# Mutations in a nanobody designed against Peptidase M15

The target was Peptidase M15, a member of a family of zinc-dependent peptidases, and the sequence used may represent one domain of the protein. The binder was a 123-residue nanobody (VHH). All structures and binding outcomes described here came from a model, and none was measured.

Target sequence: MLNEYSLFYQGAHRVSAHFKIKEFAQKDGRCDKILIDSELVEVLEDVRIHFNAPVIITSGYRTPEYNAKIGGVKNSQHTKGTAADIRVKGVPANKVQQYLKHKYWDRYGIGSYWNFTHIDTREKKARWKK

Starting nanobody sequence: QVQLVESGGGLAKPGGSLRLSCVATGTLSRIAVMGWYRQAPGKDRELVAEITSEGEIDYADSVKGRFTISRDDAKNAVYLQMSDLKSEDTAVYYCNILLASVVGGRPRFKHYWGQGTRVTVSS

The predicted pose of the binder on its target:
């Protein structure tokens, strides 16, 4: 379920046991609005618990304008609040990618990058490597 | 069904103290986080303090050093000791819990809220 939050008023609030709303904020800090899909949060908590290590969200929600500015694809799942780029502290990116692809073999968007992982809750399964 | 009952609010003078209590009852899964929020008239609800089942505590900057949160898991209760009260602490204080469950092989979380207890600080 997609939820809208305020960085200013709700940023310190928890969306789950290990994640606060502000962790999903647009990374330039200039947007009060934050969209977060609750299904994405469940996947991130699964990763956090499985690896027993902090999950660092390097990119969460993006406005379409910010997404364009940083070279994101048009209609990126980040602009819908359904995507996160993550690292897991002390865990190589390929291990995170292997876990997600094995557990969620039939769903979601999973992007494999050398130093981070993209995960989103899109309806049609997608896989890519860059 | 989950119910949260706050108590301990009321009128205090600047520099005074109050202790808020909240007890959770009903069908409770694991309580991952317990906390206190407050809302002043015309403002949005803000976090005051929270404490995780692992013992991690966070405070709003405005209350650090003056307020202390604690939890009693045997009673499913959370407490807020408020000291050195200031007029800006005037608000309705809400108890919050975050319940954790497992659905379909992954963690799921839900917030539950109390109805609030009023704290007024005035000379």

Residues were numbered sequentially along each chain, without an antibody numbering scheme. The site comprised two neighbouring regions of the target. A loop region, including Y9, A12, H13, R14, S16, A17 and K20, faced the nanobody's framework, CDR1, CDR2 and parts of CDR3. A largely helical, acidic region, including E39, E42, E45, D46, I49, K103 and Y108, faced the middle of CDR3.

Each variant was built from and compared with the working design, meaning the best design up to that point. Mutations always refer to the nanobody.

## Variant 1: L99Q and F109Y

Both mutations lay in CDR3. L99 had no stable contact with the target, whereas F109 rested against the target's S16, A17 and E45. Following L99Q and F109Y, the complex showed impaired predicted binding, and the starting design was retained.

Y109 kept the ring contacts and added a hydrogen bond to E45, while Q99 made no lasting contact. Elsewhere, the nanobody's D58 lost its salt bridge to target R14, and its P107 lost contact with target D46. These losses may have outweighed the new bond, but this variant alone could not show which mutation was responsible.

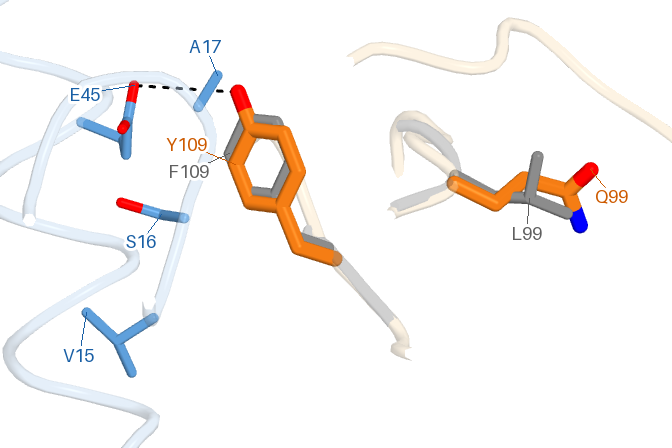
F109Y and L99Q are shown with old side chains in gray, new ones in orange, and target residues V15, S16, A17 and E45 in blue. These views use one predicted model apiece and draw its polar contacts as dashes; the discussion ignores those that don't recur across predictions.

## Variant 2: E50H, L98Y and P107Y

E50, in CDR2, lay against the target's R14 and formed a salt bridge with it. In CDR3, L98 touched target S16, and P107 sat against target E45, D46 and I49. In comparison to the working design, the binder carrying these mutations showed a large predicted loss of affinity and was discarded.

The model could not place this variant reliably on the target. Removing an acid beside R14, enlarging two interface side chains and losing proline's backbone constraint were all plausible causes, and they could not be separated.

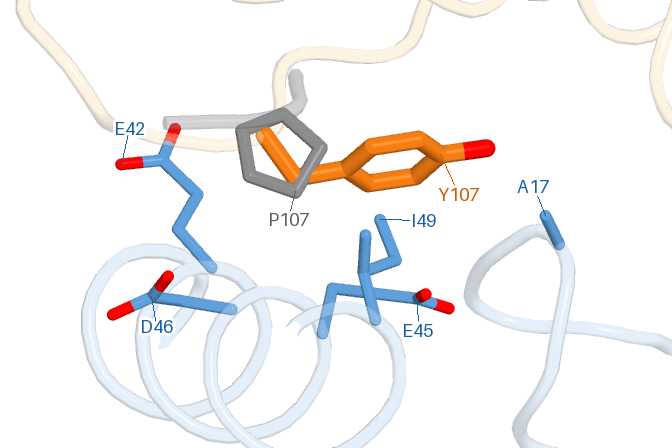
P107Y is shown with target residues A17, E42, E45, D46 and I49.

## Variant 3: F109Y

This variant added only a hydroxyl to the CDR3 ring that contacted the target's S16, A17 and E45. The model indicated essentially unaltered binding for F109Y, so the working design stayed the same.

Y109 again hydrogen-bonded to E45, but the backbone hydrogen bond from nanobody G105 to target K103 disappeared, as did the contact between P107 and target D46. Gains and losses may have cancelled. The result also implicated L99Q in the decline of variant 1, perhaps because the leucine helped to support the CDR3 loop.

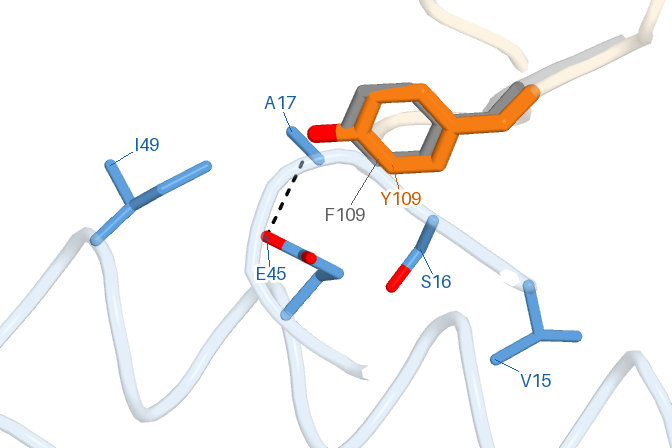
F109Y is shown with target residues V15, S16, A17, E45 and I49.

## Variant 4: T52R, D58R and G105L

In CDR2, T52 only grazed the target's R14, while D58 formed salt bridges with target R14 and K20. G105, in CDR3, bonded through its backbone to target K103. Together, the mutations were predicted to weaken binding severely, and none was kept.

No dependable binding geometry emerged. Introducing two arginines beside R14 and K20 probably replaced attraction with repulsion, although a contribution from G105L could not be excluded.

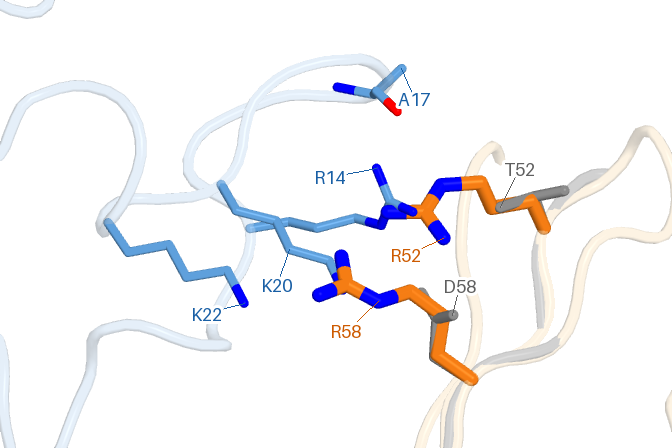
T52R and D58R, laid onto the earlier design's pose, are shown with target residues R14, A17, K20 and K22.

## Variant 5: E50D

E50D shortened, by one methylene group, the CDR2 acid that lay against and paired with the target's R14. With this mutation, computed binding improved, and the variant became the working design.

D50 retained both the close contact and the salt bridge, so the contacts did not explain the gain. A shorter, less flexible side chain may have fitted more comfortably beside R14.

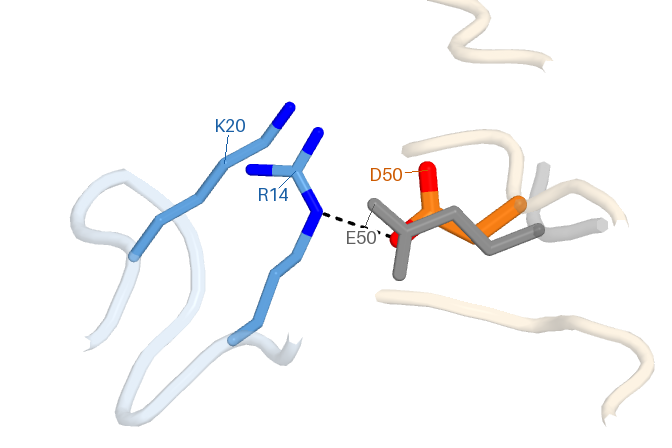
E50D is shown with target residues R14 and K20.

## Variant 6: D58G, G105F and R106K

D58 paired with the target's R14 and K20, and the G105 backbone bonded to target K103. R106, in CDR3, formed salt bridges with target E39 and E42, leaned on E42 and hydrogen-bonded to target Y108. Under these mutations, the modelled affinity hardly moved, and they were not adopted.

G58 had no persistent contact, while F105 preserved the backbone bond. K106 lost the arginine's polar interactions and instead lay against target E42, V43 and Y104, close to the like charge of target R107. New nonpolar contact may have offered some compensation, but the contacts did not readily explain why so many losses were tolerated.

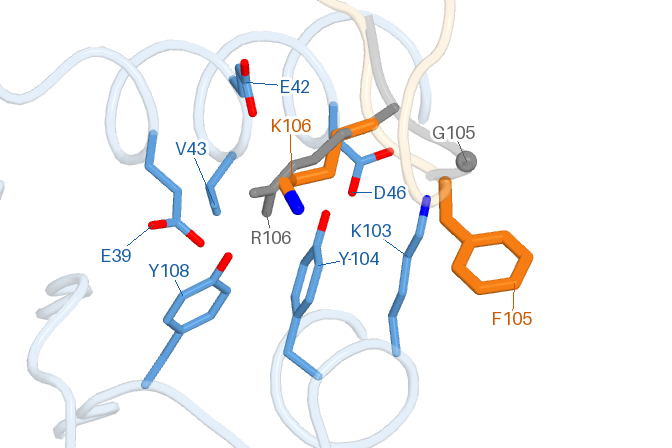
R106K and G105F are shown with target residues E39, E42, V43, D46, K103, Y104 and Y108.

## Variant 7: F109Y

F109Y was now made in the design containing D50, where F109 still touched the target's S16, A17 and E45. Following this mutation, the complex showed about the same predicted binding, and F109 was retained.

Y109 kept those contacts and bonded to E45, this time without losses elsewhere. The added bond appeared to be worth little by itself, possibly because both the hydroxyl and the glutamate gave up interactions with water to form it.

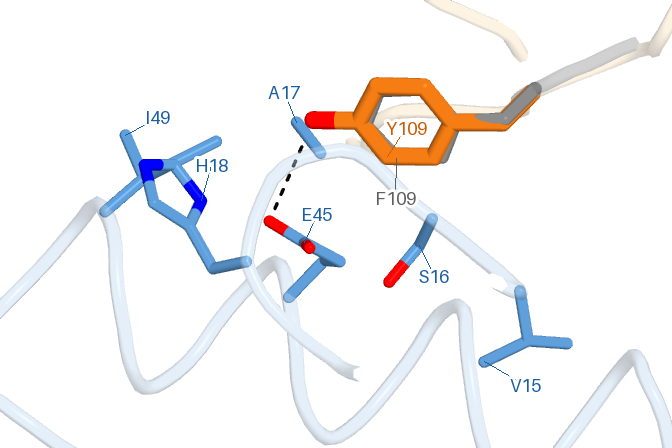
F109Y is shown with target residues V15, S16, A17, H18, E45 and I49.

## Variant 8: D58T, R106H and F109W

These mutations replaced the acid paired with target R14 and K20, the arginine engaging target E39, E42 and Y108, and the ring against target S16, A17 and E45. Relative to the working design, this binder showed a steep loss of predicted affinity and was set aside.

T58 made only a hydrogen bond to K20, and H106 made no stable contact. W109 touched the same residues as phenylalanine, but G105 lost its bond to target K103, and P107 lost contact with target E45 and D46. The pattern suggested that CDR3 had loosened from the helices. Histidine, shorter than lysine or arginine and mostly uncharged, may have been a poor anchor, or tryptophan may have displaced the loop.

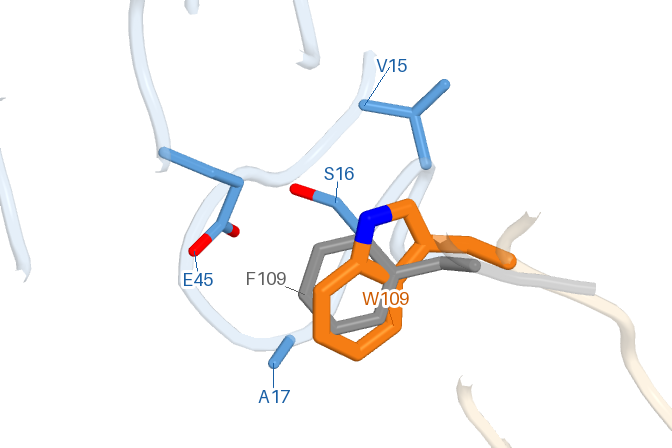
F109W is shown with target residues V15, S16, A17 and E45.

## Variant 9: D50N and H111D

D50 lay against the target's R14 and formed a salt bridge with it, while H111, in CDR3, hydrogen-bonded to the backbone of the same residue. The model indicated improved binding for D50N with H111D, and both were carried forward.

N50 only brushed target A12 and R14, and D111 hydrogen-bonded to target H13. Other nanobody residues gained interactions: framework Y37 bonded to H13, T52 settled against R14, and CDR2 residue E56 formed a salt bridge with R14. The arginine thus appeared to have found other partners, making a charge at position 50 dispensable. Neither mutation was tested alone, so the credit belonged to the pair.

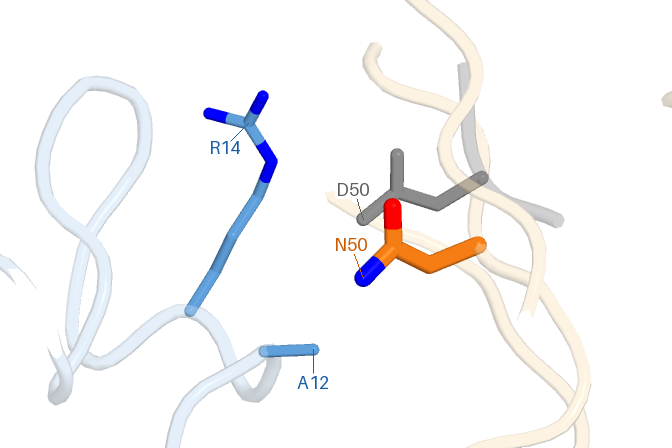
D50N is shown with target residues A12 and R14.

## Variant 10: T52H, P107G and D111Q

T52 now rested on the target's R14, P107 contacted target E45 and I49, and D111 bonded to target H13. The three mutations were predicted to weaken binding greatly and were rejected.

The model found no trustworthy arrangement of the complex. Histidine may have crowded R14, glycine may have removed both contact surface and loop rigidity, and glutamine may have suited H13 less well. Their individual effects remained unknown.

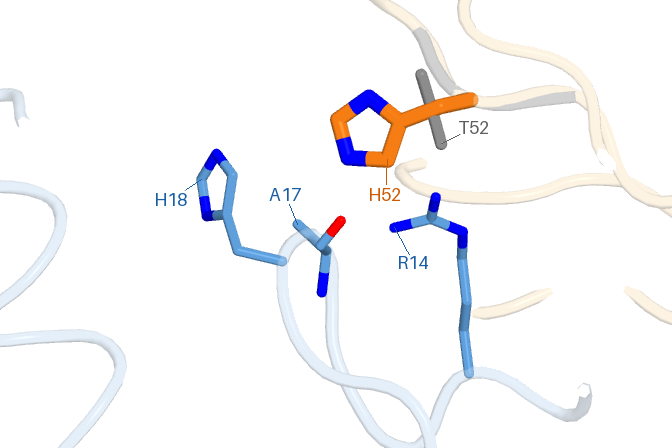
T52H, laid onto the earlier design's pose, is shown with target residues R14, A17 and H18.

## Variant 11: V33Q and N50W

V33, in CDR1, lay against the target's R14, and N50 made light contact with target A12 and R14. With V33Q and N50W, computed binding worsened sharply, leaving the working design unchanged.

The position of the nanobody could not be assigned with confidence. Both replacements were larger than the original residues and may have crowded R14, while glutamine also removed a compact nonpolar surface.

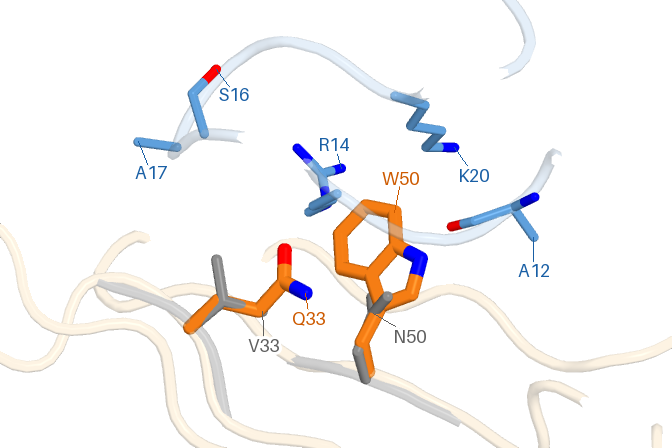
V33Q and N50W, laid onto the earlier design's pose, are shown with target residues A12, R14, S16, A17 and K20.

## Variant 12: G105Y

G105Y put an aromatic side chain on the CDR3 residue whose backbone bonded to the target's K103. Under this mutation, the modelled affinity moved downward, and glycine was kept.

Y105 preserved the backbone bond and added no contact, so the interface offered no clear explanation. The loop may have preferred glycine's conformational freedom. Phenylalanine had been tolerated here in variant 6, although its companion mutations could have masked a cost.

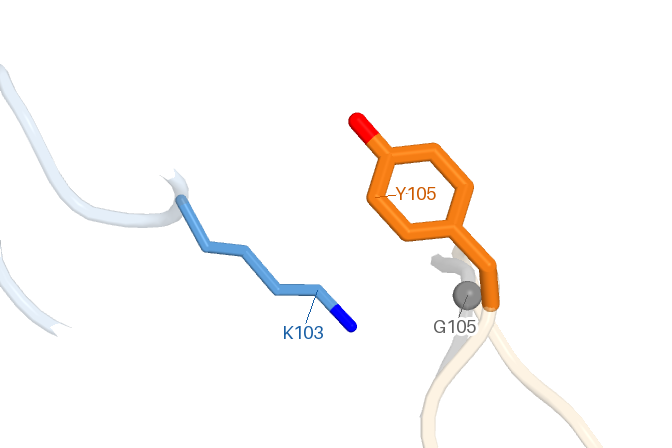
G105Y is shown with target residue K103.

## Variant 13: F109R

F109R replaced the ring against the target's S16, A17 and E45 with a flexible, positively charged side chain. Following this mutation, the complex showed severely impaired predicted binding, and the variant was dropped.

No reliable complex was obtained, even though E45 offered a potential charge partner. Since tyrosine had been tolerated, the position probably needed a ring of similar size to fill the space between the target's loop and helix.

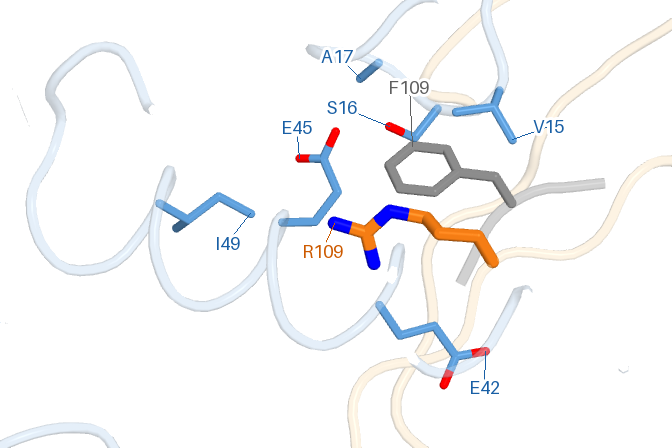
F109R is shown with target residues V15, S16, A17, E42, E45 and I49.

## Variant 14: A100S, S101R and F109Y

A100 and S101, in CDR3, had no lasting target contacts, while F109 touched the target's S16, A17 and E45. In comparison to the working design, the binder carrying all three mutations showed a gain in predicted affinity and took its place.

Y109 kept the ring contacts and bonded to E45, but neither S100 nor R101 engaged the target steadily. F109Y alone had been neutral in earlier designs, so the contacts did not fully explain the gain. A change in loop conformation or longer-range attraction between R101 and the acidic helix was possible, but no single mutation could be credited.

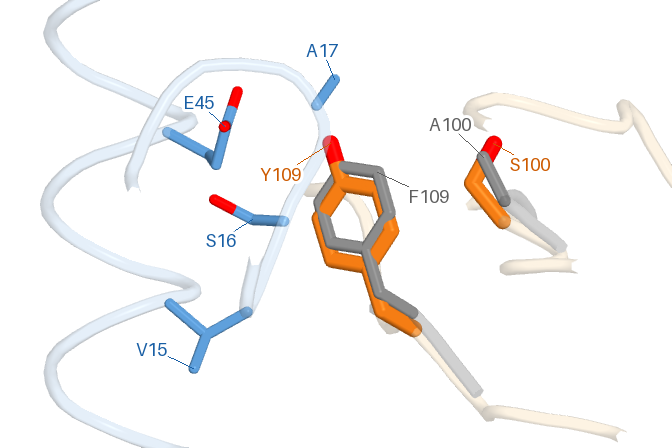
F109Y and A100S are shown with target residues V15, S16, A17 and E45.

## Variant 15: N50Y

N50Y enlarged the CDR2 residue that had only lightly touched the target's A12 and R14. The model indicated greatly impaired binding for this mutation, and asparagine was retained.

Y50 lay against and hydrogen-bonded to both R14 and K20 of the target, but the nanobody's D58 lost its salt bridge to R14. The ring probably disturbed the arrangement around the arginine, at a cost that its own contacts did not repay. This agreed with the declines in the variants containing H50 or W50.

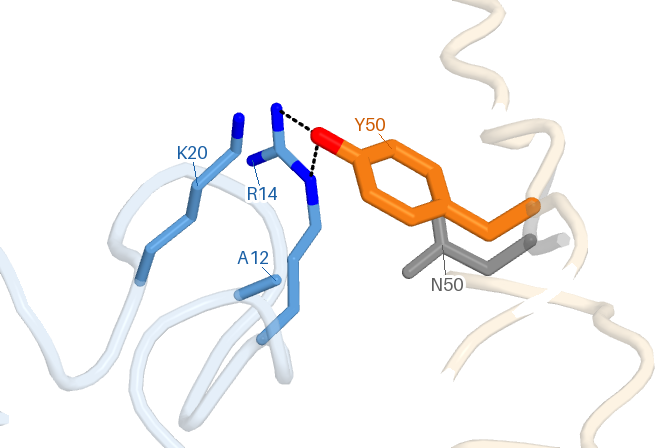
N50Y is shown with target residues A12, R14 and K20.

## The final design

Variant 14 was the best design overall. It differed from the start by E50N (reached through D50), A100S, S101R, F109Y and H111D. Its predicted binding was far better than that of the starting nanobody, and its interface was modelled with confidence.

Final nanobody sequence: QVQLVESGGGLAKPGGSLRLSCVATGTLSRIAVMGWYRQAPGKDRELVANITSEGEIDYADSVKGRFTISRDDAKNAVYLQMSDLKSEDTAVYYCNILLSRVVGGRPRYKDYWGQGTRVTVSS

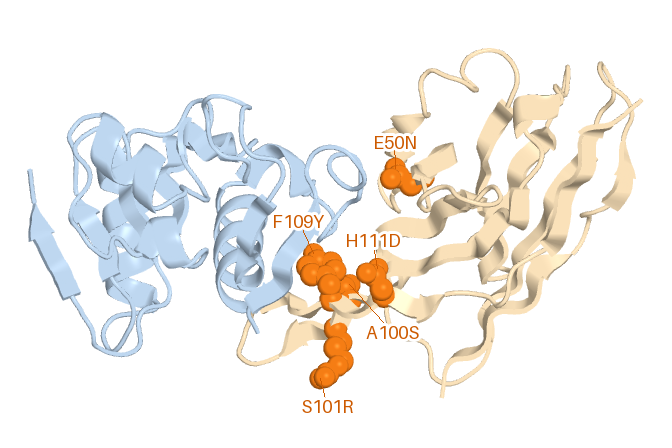
The whole final complex is shown with the target in pale blue, the nanobody in pale orange, and side chains that differ from the start as orange spheres.

## What the predictions favored for this target

In the loop region, the predictions favored surrounding target R14 with compact side chains and acids. Nanobody V33 and T52 lay against it, E56 and D58 formed salt bridges with it, and D58 also paired with target K20. Position 50 did best with a small polar residue, either aspartate or, together with D111, asparagine, although D111 had no steady contact in the final model. Nanobody Y37, D44, L47, E54 and L98 completed this side, meeting target H13, Y9, A12, H18 and S16, respectively.

In the helical region, the favored CDR3 presented R106 to target E39 and E42, R108 to E42, and P107 to E45 and I49. Glycine at 105 supplied a backbone bond to target K103, and phenylalanine or tyrosine at 109 spanned target S16, A17 and E45.

The predictions argued against a ring at position 50, tyrosine at 105 and arginine at 109. Less directly, since these changes came in combinations, they also disfavored positive charges facing R14 and K20, histidine at 106, and replacement of P107 or L99. Extra contacts did not guarantee better predicted binding, and the favored designs kept R14 paired with acids and CDR3 seated against the helices.